The binding site on this Actinomycetes DUF2249 domain-containing protein posed a problem of mixed chemistry. Its largely helical surface carried a nonpolar patch of proline, methionine and alanine alongside carboxylates and arginines, so a binder had to cover the patch without burying charges unpartnered. The binder was a nanobody, numbered here sequentially, as is the target. No experiments were involved, and all structures and effects on binding are computational predictions.

Target sequence: MTLYDPHAAADTDEFDVRKIPKSQRHPMIFARFDELAAGESFVLVNSHDPIHLREEFARDRPGTYDWRYLQGSTSDRLWRIRIVRITEP

Starting nanobody: EVQLVESGGGLVQPGGSLRLSCAASDYSFSDLSLGWYRQAPGKGREFVAAISRYGYPAYADSVKGRFTISRDNSKNTVYLQMNSLRAEDTAVYYCAARGGRLGNYRYWGQGTQVTVSS

Here is the predicted structure of the unmutated complex.
């Protein structure tokens, strides 16, 4: 199975929200998630562990996603999470 | 590539309504995710609304309940219905489109001015 392309994921599927005003981040992240077909994903890049966003996903999109921490460093202010759509939209 | 042309902007009083349209070229419109951004003088471009290729809408908190995004694939057009307009909604509104599951927004319109003033 080669549905995931590590080069494409490393180069093109990151969604970096660190320069987006905090009030706009969550709606834009959900817009990005809602574009995904089953098996597709993106990598969220944030300066902090996005705990409230994770809670929103559990509340508003239950059973539709997988949440995979790829990197998390408070000291480097860098958190990378792969969010995978696991159900058909 | 894909061309996006916004229309429907204008001058409106607070509390008023406008409907923006964004017509896309005859590329595969149904595969595009579409959105609206806006830029007020002296400010950065901010997210307003998006509608996925599957029809799921998303809204910035500042416009929820007042704005509605929709799409008509038969006309290659996305719409933004703006109700209960306020002075802070004054901006140039840009249509944007994304293709593919991994694409950034690749296409931008040239913008349409919305001015909310008494």
């Amino acid at each position: 199975m080669t549905l995931y392309d590590p080069h494409a994921a490393a180069d093109t599927d990151e969604f970096d929200v660190r320069k987006i005003p905090k009030s706009q981040r969550h709606p834009m992240i959900f817009a990005r998630f809602d574009e995904l077909a089953a098996g597709e994903s993106f990598v969220l890049v944030n300066s902090h562990d996005p705990i409230h966003l994770r809670e929103e996903f559990a509340r508003d999109r239950p059973g539709t996603y997988d949440w995979r921490y790829l990197q998390g460093s408070t000291s480097d202010r860098l958190w990378r999470i792969r969010i995978v759509r696991i159900t058909e939209p | 590539e894909v061309q996006l042309v916004e229309s429907g902007g204008g001058l409106v009083q607070p509390g008023g309504s406008l409907r923006l349209s964004c017509a896309a070229s005859d590329y595969s419109f149904s595969d595009l995710s579409l959105g609206w951004y806006r830029q007020a003088p002296g400010k950065g471009r901010e997210f307003v609304a998006a509608i996925s290729r599957y029809g799921y809408p998303a809204y910035a908190d500042s416009v929820k309940g007042r704005f509605t995004i929709s799409r008509d694939n038969s006309k290659n057009t996305v719409y933004l219905q703006m109700n209960s307009l306020r002075a802070e909604d004054t901006a140039v509104y840009y249509c944007a489109a994304r293709g593919g599951r991994l694409g950034n927004y690749r296409y931008w319109g040239q913008g349409t001015q919305v001015t909310v003033s008494s």

In the starting model, the binder's framework covered the nonpolar patch: Y37 lay against target M28, and F47 against target P27 and M28, with a backbone hydrogen bond to target Q24. CDR2 and CDR3 met the acidic residues, with binder R53 and R101 forming salt bridges to target E40, and binder R98 to target E35. This design was the initial reference, meaning the best design so far, from which each variant was made and against which it was judged.

The first variant combined S33F in CDR1 with L102V in CDR3, and was expected to be a weaker binder. Binder S33 had rested against target E35, and L102 against target D13. The variant could not be placed with confidence, so its new contacts were unknown. A phenyl ring may have been too bulky beside the glutamate, but the shorter valine could also have contributed.

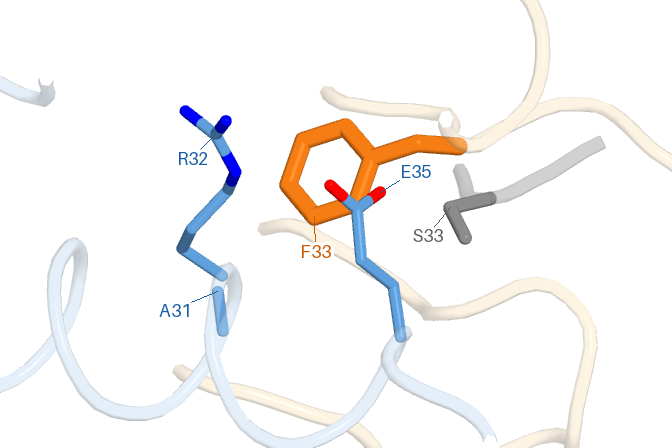
S33F is shown with the old side chain in gray, the new one in orange, and target A31, R32 and E35 in blue. Throughout, dashed lines are the polar contacts of just the one model drawn; some don't hold up in repeat predictions, and the text doesn't count them.

The CDR3 pair R98Q and N104P was disfavored by the calculation. Binder R98 had paired with target E35 while lying against the like-charged target R32, whereas N104 had no steady partner. No reliable pose emerged. Glutamine would remove the repulsion and the salt bridge together, and proline restricts the backbone, so either mutation might have been responsible.

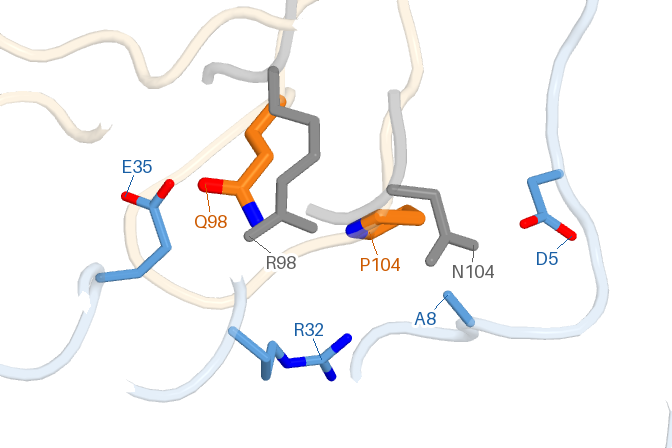
N104P and R98Q are shown with target D5, A8, R32 and E35.

Y59G, alone in CDR2, gave a nanobody expected to bind more weakly. The tyrosine had only grazed target P27, and the variant's position was uncertain, so the contacts did not explain the result. Perhaps the ring supported the nanobody's own structure, or glycine made the backbone too flexible.

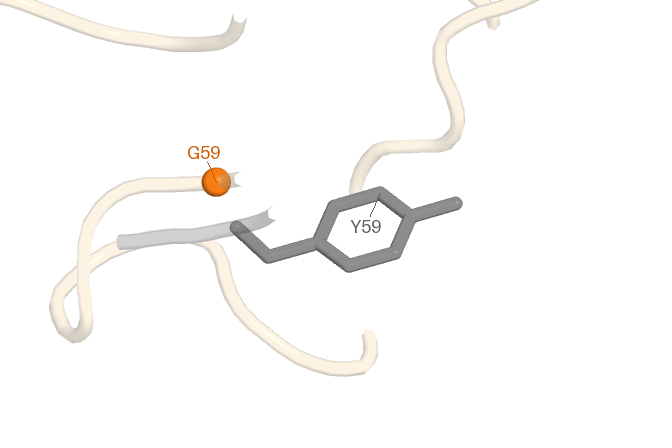
Y59G is shown with no target residue near enough to be drawn.

The calculation disfavored S33N together with R98Y. Both original side chains had touched target E35, and no dependable arrangement was found for their replacements. Asparagine and tyrosine can donate hydrogen bonds, but neither supplies a positive charge, which may have left that carboxylate less well compensated.

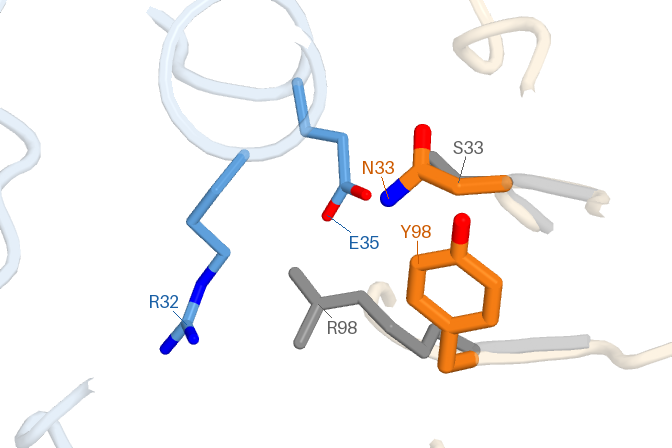
R98Y and S33N are laid onto the reference pose beside target R32 and E35.

At the same positions, S33T with R98G was expected to yield a weaker binder. Threonine kept a hydroxyl but added a methyl branch, while glycine removed the entire side chain that had reached target R32 and E35. The complex was poorly defined. Relieving the repulsion between the arginines apparently did not make up for the other changes.

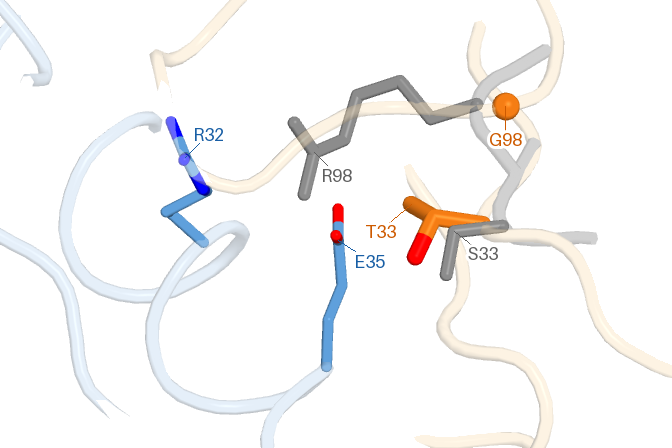
R98G and S33T are superimposed on the reference pose with target R32 and E35.

A variant carrying S33R and the CDR3 mutation R101Y was disfavored. In principle, an arginine at binder position 33 could have paired with target E35, but there was no trustworthy pose to support that. Tyrosine, meanwhile, could not keep the salt bridge from binder R101 to target E40. Crowding at one position and lost charge at the other were both plausible causes.

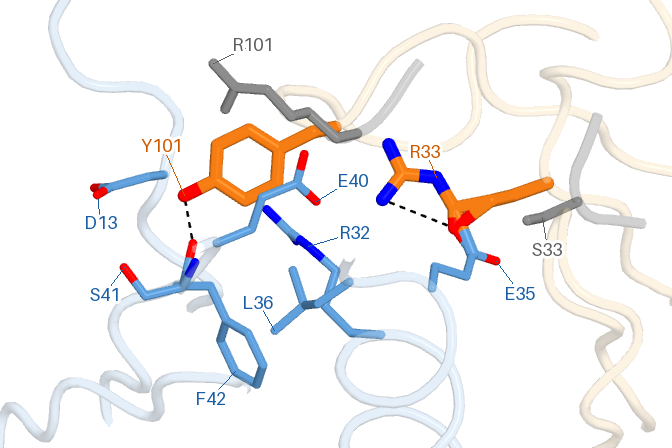
R101Y and S33R appear among target residues including D13, R32, E35 and E40.

The single CDR2 mutation Y54R was expected to weaken binding. The tyrosine had lain across target E35, A37 and P89, and the arginine variant had no well-defined placement. Despite the nearby acid, this spot offered much nonpolar surface, which a flat ring probably covered better than a flexible, charged chain.

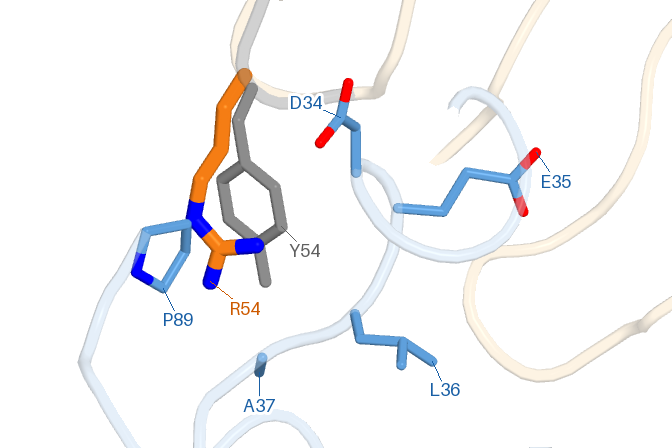
Y54R is laid onto the reference pose near target D34, E35, L36, A37 and P89.

When Y54R was accompanied by R106K in CDR3, the calculation again disfavored the variant. Binder R106 had made no persistent contact in the reference, and lysine preserved its charge. The new geometry was uncertain, but since Y54R had been disfavored alone, losing the ring was the simplest explanation.

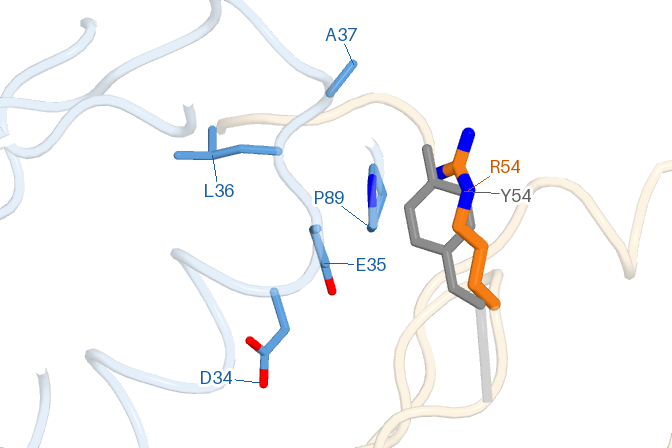
Y54R is shown with target D34, E35, L36, A37 and P89.

N104R and Y105T, neighbors in CDR3, were expected to make a weaker binder. Neither original residue had consistently touched the target, and the variant was not convincingly placed, so direct contacts offered no explanation. An effect on the shape of the loop carrying binder R98 and R101 was one possibility.

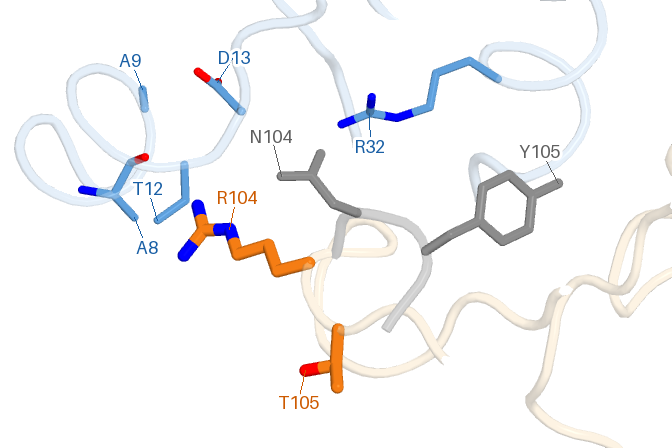
N104R and Y105T are overlaid on the reference pose with target A8, A9, T12, D13 and R32.

Combining S33D with R98L was disfavored by the calculation. In the reference geometry, this would put a carboxylate beside target E35 while removing that glutamate's positive partner. Such an arrangement seemed electrostatically poor, although no reliable model was available to confirm it or to apportion the cost.

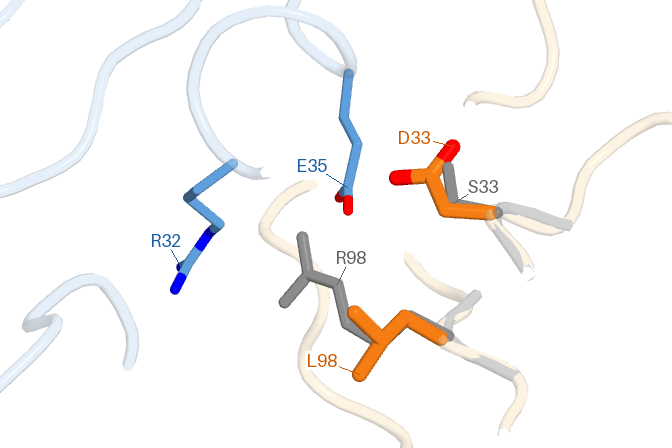
R98L and S33D are laid onto the reference pose next to target R32 and E35.

With Y54L and L102S, the nanobody was expected to bind more weakly. Leucine at binder position 54 remained nonpolar but lacked the broad ring that had covered target E35, A37 and P89. Serine shortened the side chain that had met target D13. The pose was unresolved, and reduced packing at either place could have mattered.

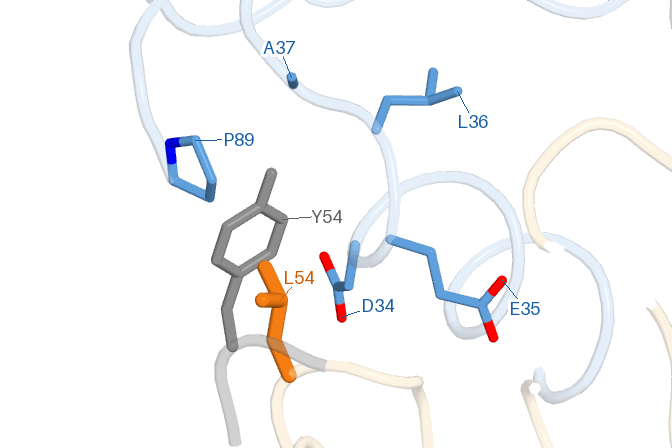
Y54L is shown beside target D34, E35, L36, A37 and P89.

The calculation disfavored Y56G in CDR2 paired with L102W. Glycine removed the ring that had rested on target D34 and P89, and tryptophan put a much larger group where leucine had met target D13. Without a credible pose, lost packing could not be distinguished from added crowding.

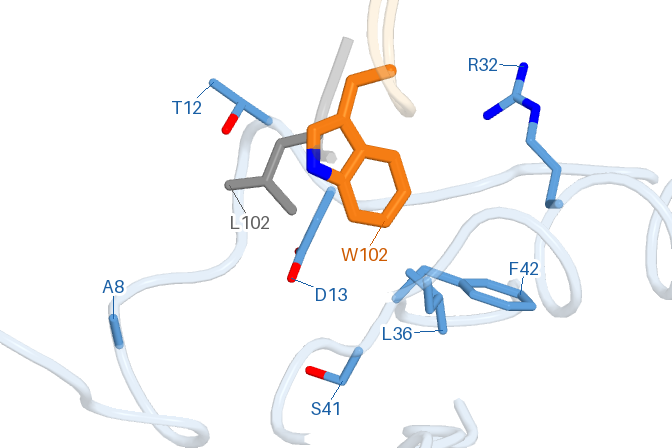
L102W appears with target residues including T12, D13, R32 and F42.

The adjacent CDR2 mutations A58I and Y59M were expected to weaken binding. Binder A58 had sat against target A31, with Y59 only brushing target P27. Contact between two alanines suggests a close approach with little room for branched isoleucine. That remained an inference, because the variant's placement was doubtful and removing Y59 had already been disfavored alone.

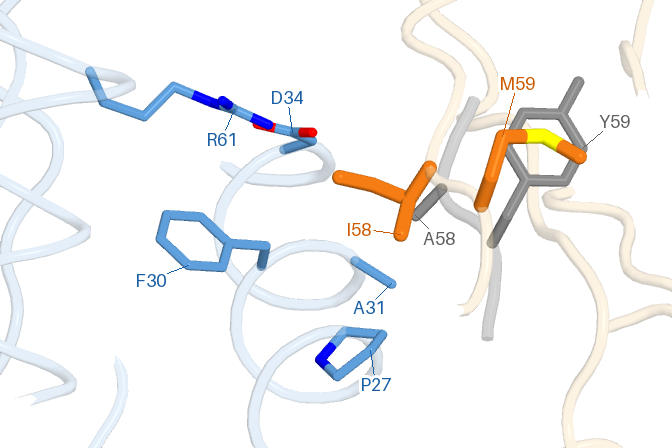
A58I and Y59M are shown with target P27, F30, A31, D34 and R61.

S52H, a single mutation in CDR2, was disfavored. The serine had hydrogen-bonded to the backbone of target D34 and nestled against target E35. Histidine's contacts could not be established, but its ring probably could not reproduce such a short-range interaction. The starting design was still the reference.

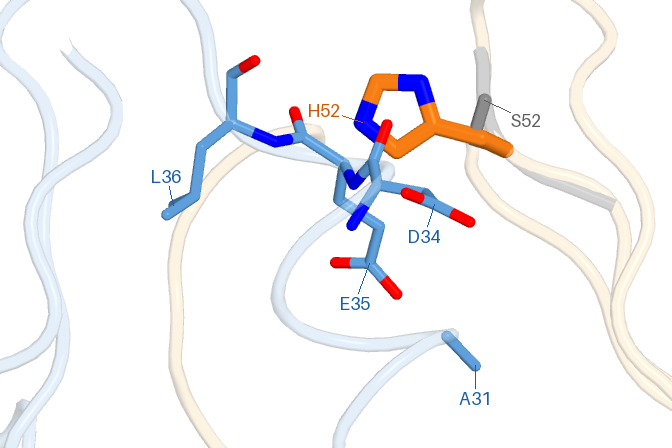
S52H is superimposed on the reference pose with target A31, D34, E35 and L36.

The single CDR2 mutation Y56R gave a variant expected to be a much stronger binder. Where tyrosine had lain against target D34 and P89, arginine kept the contact with D34 and added a salt bridge to it. It also lay against target R61, bringing like charges close together. Pairing with the aspartate plausibly outweighed that repulsion, although the whole nanobody shifted and the gain may not have been purely local. In the new pose, binder S33 hydrogen-bonded to target E35, and binder L102 no longer had a steady contact. Y56R was carried forward as the reference.

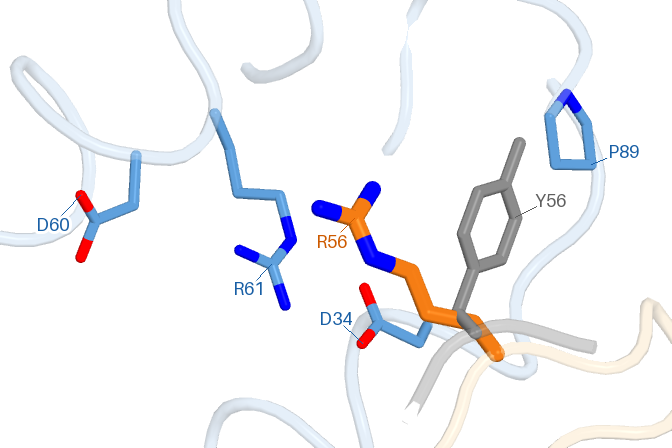
Y56R is shown with target D34, D60, R61 and P89.

Adding L102F in CDR3 to this reference was strongly disfavored by the calculation. Unlike the leucine, the phenylalanine settled against target D13, but the pose moved and binder Y37 lost its contact with target M28. An aromatic ring against an aspartate was probably poor compensation for nonpolar packing at the framework. The reference kept Y56R alone.

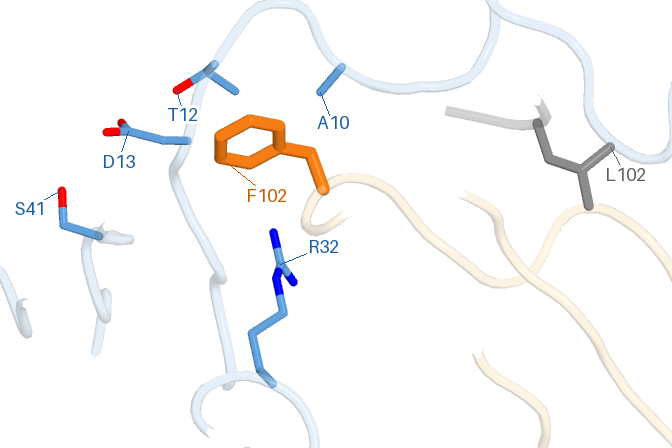
L102F is shown with the previous binder laid onto the new pose, near target A10, T12, D13, R32 and S41.

Adding S33G and L102F together to the same reference was expected to give a stronger binder. Glycine gave up the serine's hydrogen bond and scarcely reached target E35, while binder F102 only skimmed target D11 and R32. Elsewhere, the backbone of binder R53 gained a hydrogen bond to target E35. Binder R98 gained one to the backbone of target A31 and no longer had its charge close to target R32. Because L102F alone had been strongly disfavored, S33G made the difference in that background, perhaps by giving the surrounding loops room to settle. Glycine was never tested alone, so whether phenylalanine contributed anything remained open. Both mutations were kept.

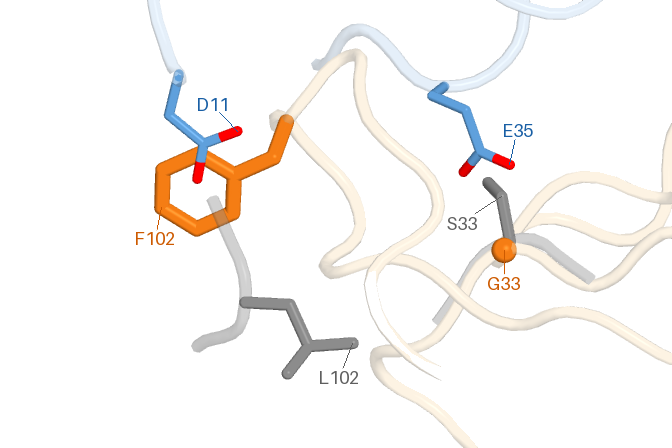
S33G and L102F are shown with target D11 and E35.

The best design overall thus carried S33G, Y56R and L102F. It was expected to be a much stronger binder than the starting nanobody, and its interface was modelled with confidence.

Final sequence: EVQLVESGGGLVQPGGSLRLSCAASDYSFSDLGLGWYRQAPGKGREFVAAISRYGRPAYADSVKGRFTISRDNSKNTVYLQMNSLRAEDTAVYYCAARGGRFGNYRYWGQGTQVTVSS

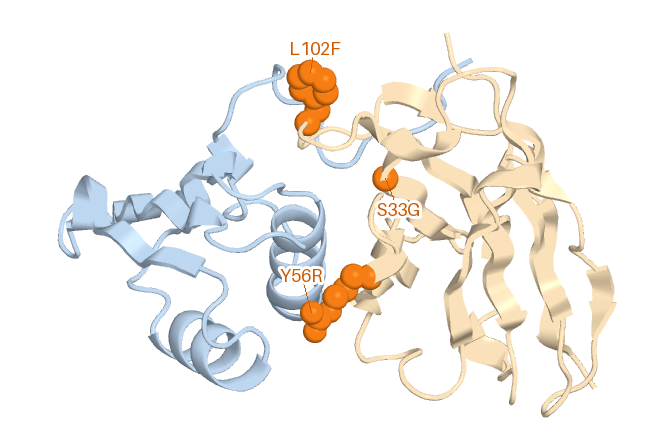
The final complex is shown with the target in pale blue, the binder in pale orange, and the side chains that differ from the start as orange spheres.

Taken together, the predictions favored a binder that covered the nonpolar patch and placed positive charge selectively around the acids. In the final model, aromatic binder Y37 and F47 covered target M28, with F47 also on target P27, and the small binder A58 met target A31. Salt bridges joined binder R53 to target E40, binder R98 to target E35, and binder R106 to target D11. Binder R53, R98 and N104 also hydrogen-bonded to the target backbone. Arginine was strongly favored at binder position 56 beside target D34, although in the final model it retained the packing without the salt bridge, as did binder R101 at target E40.

The predictions also favored keeping tyrosine at binder position 54 and small residues close to target E35, namely serine at binder position 52 and, at least alongside F102, glycine at 33. They argued against arginine at 54, histidine at 52, glycine at 59, and phenylalanine at 102 while S33 remained. Every variant that enlarged binder residue 33 or replaced R98 was disfavored too, though each carried a second mutation, so those cautions were less firmly established.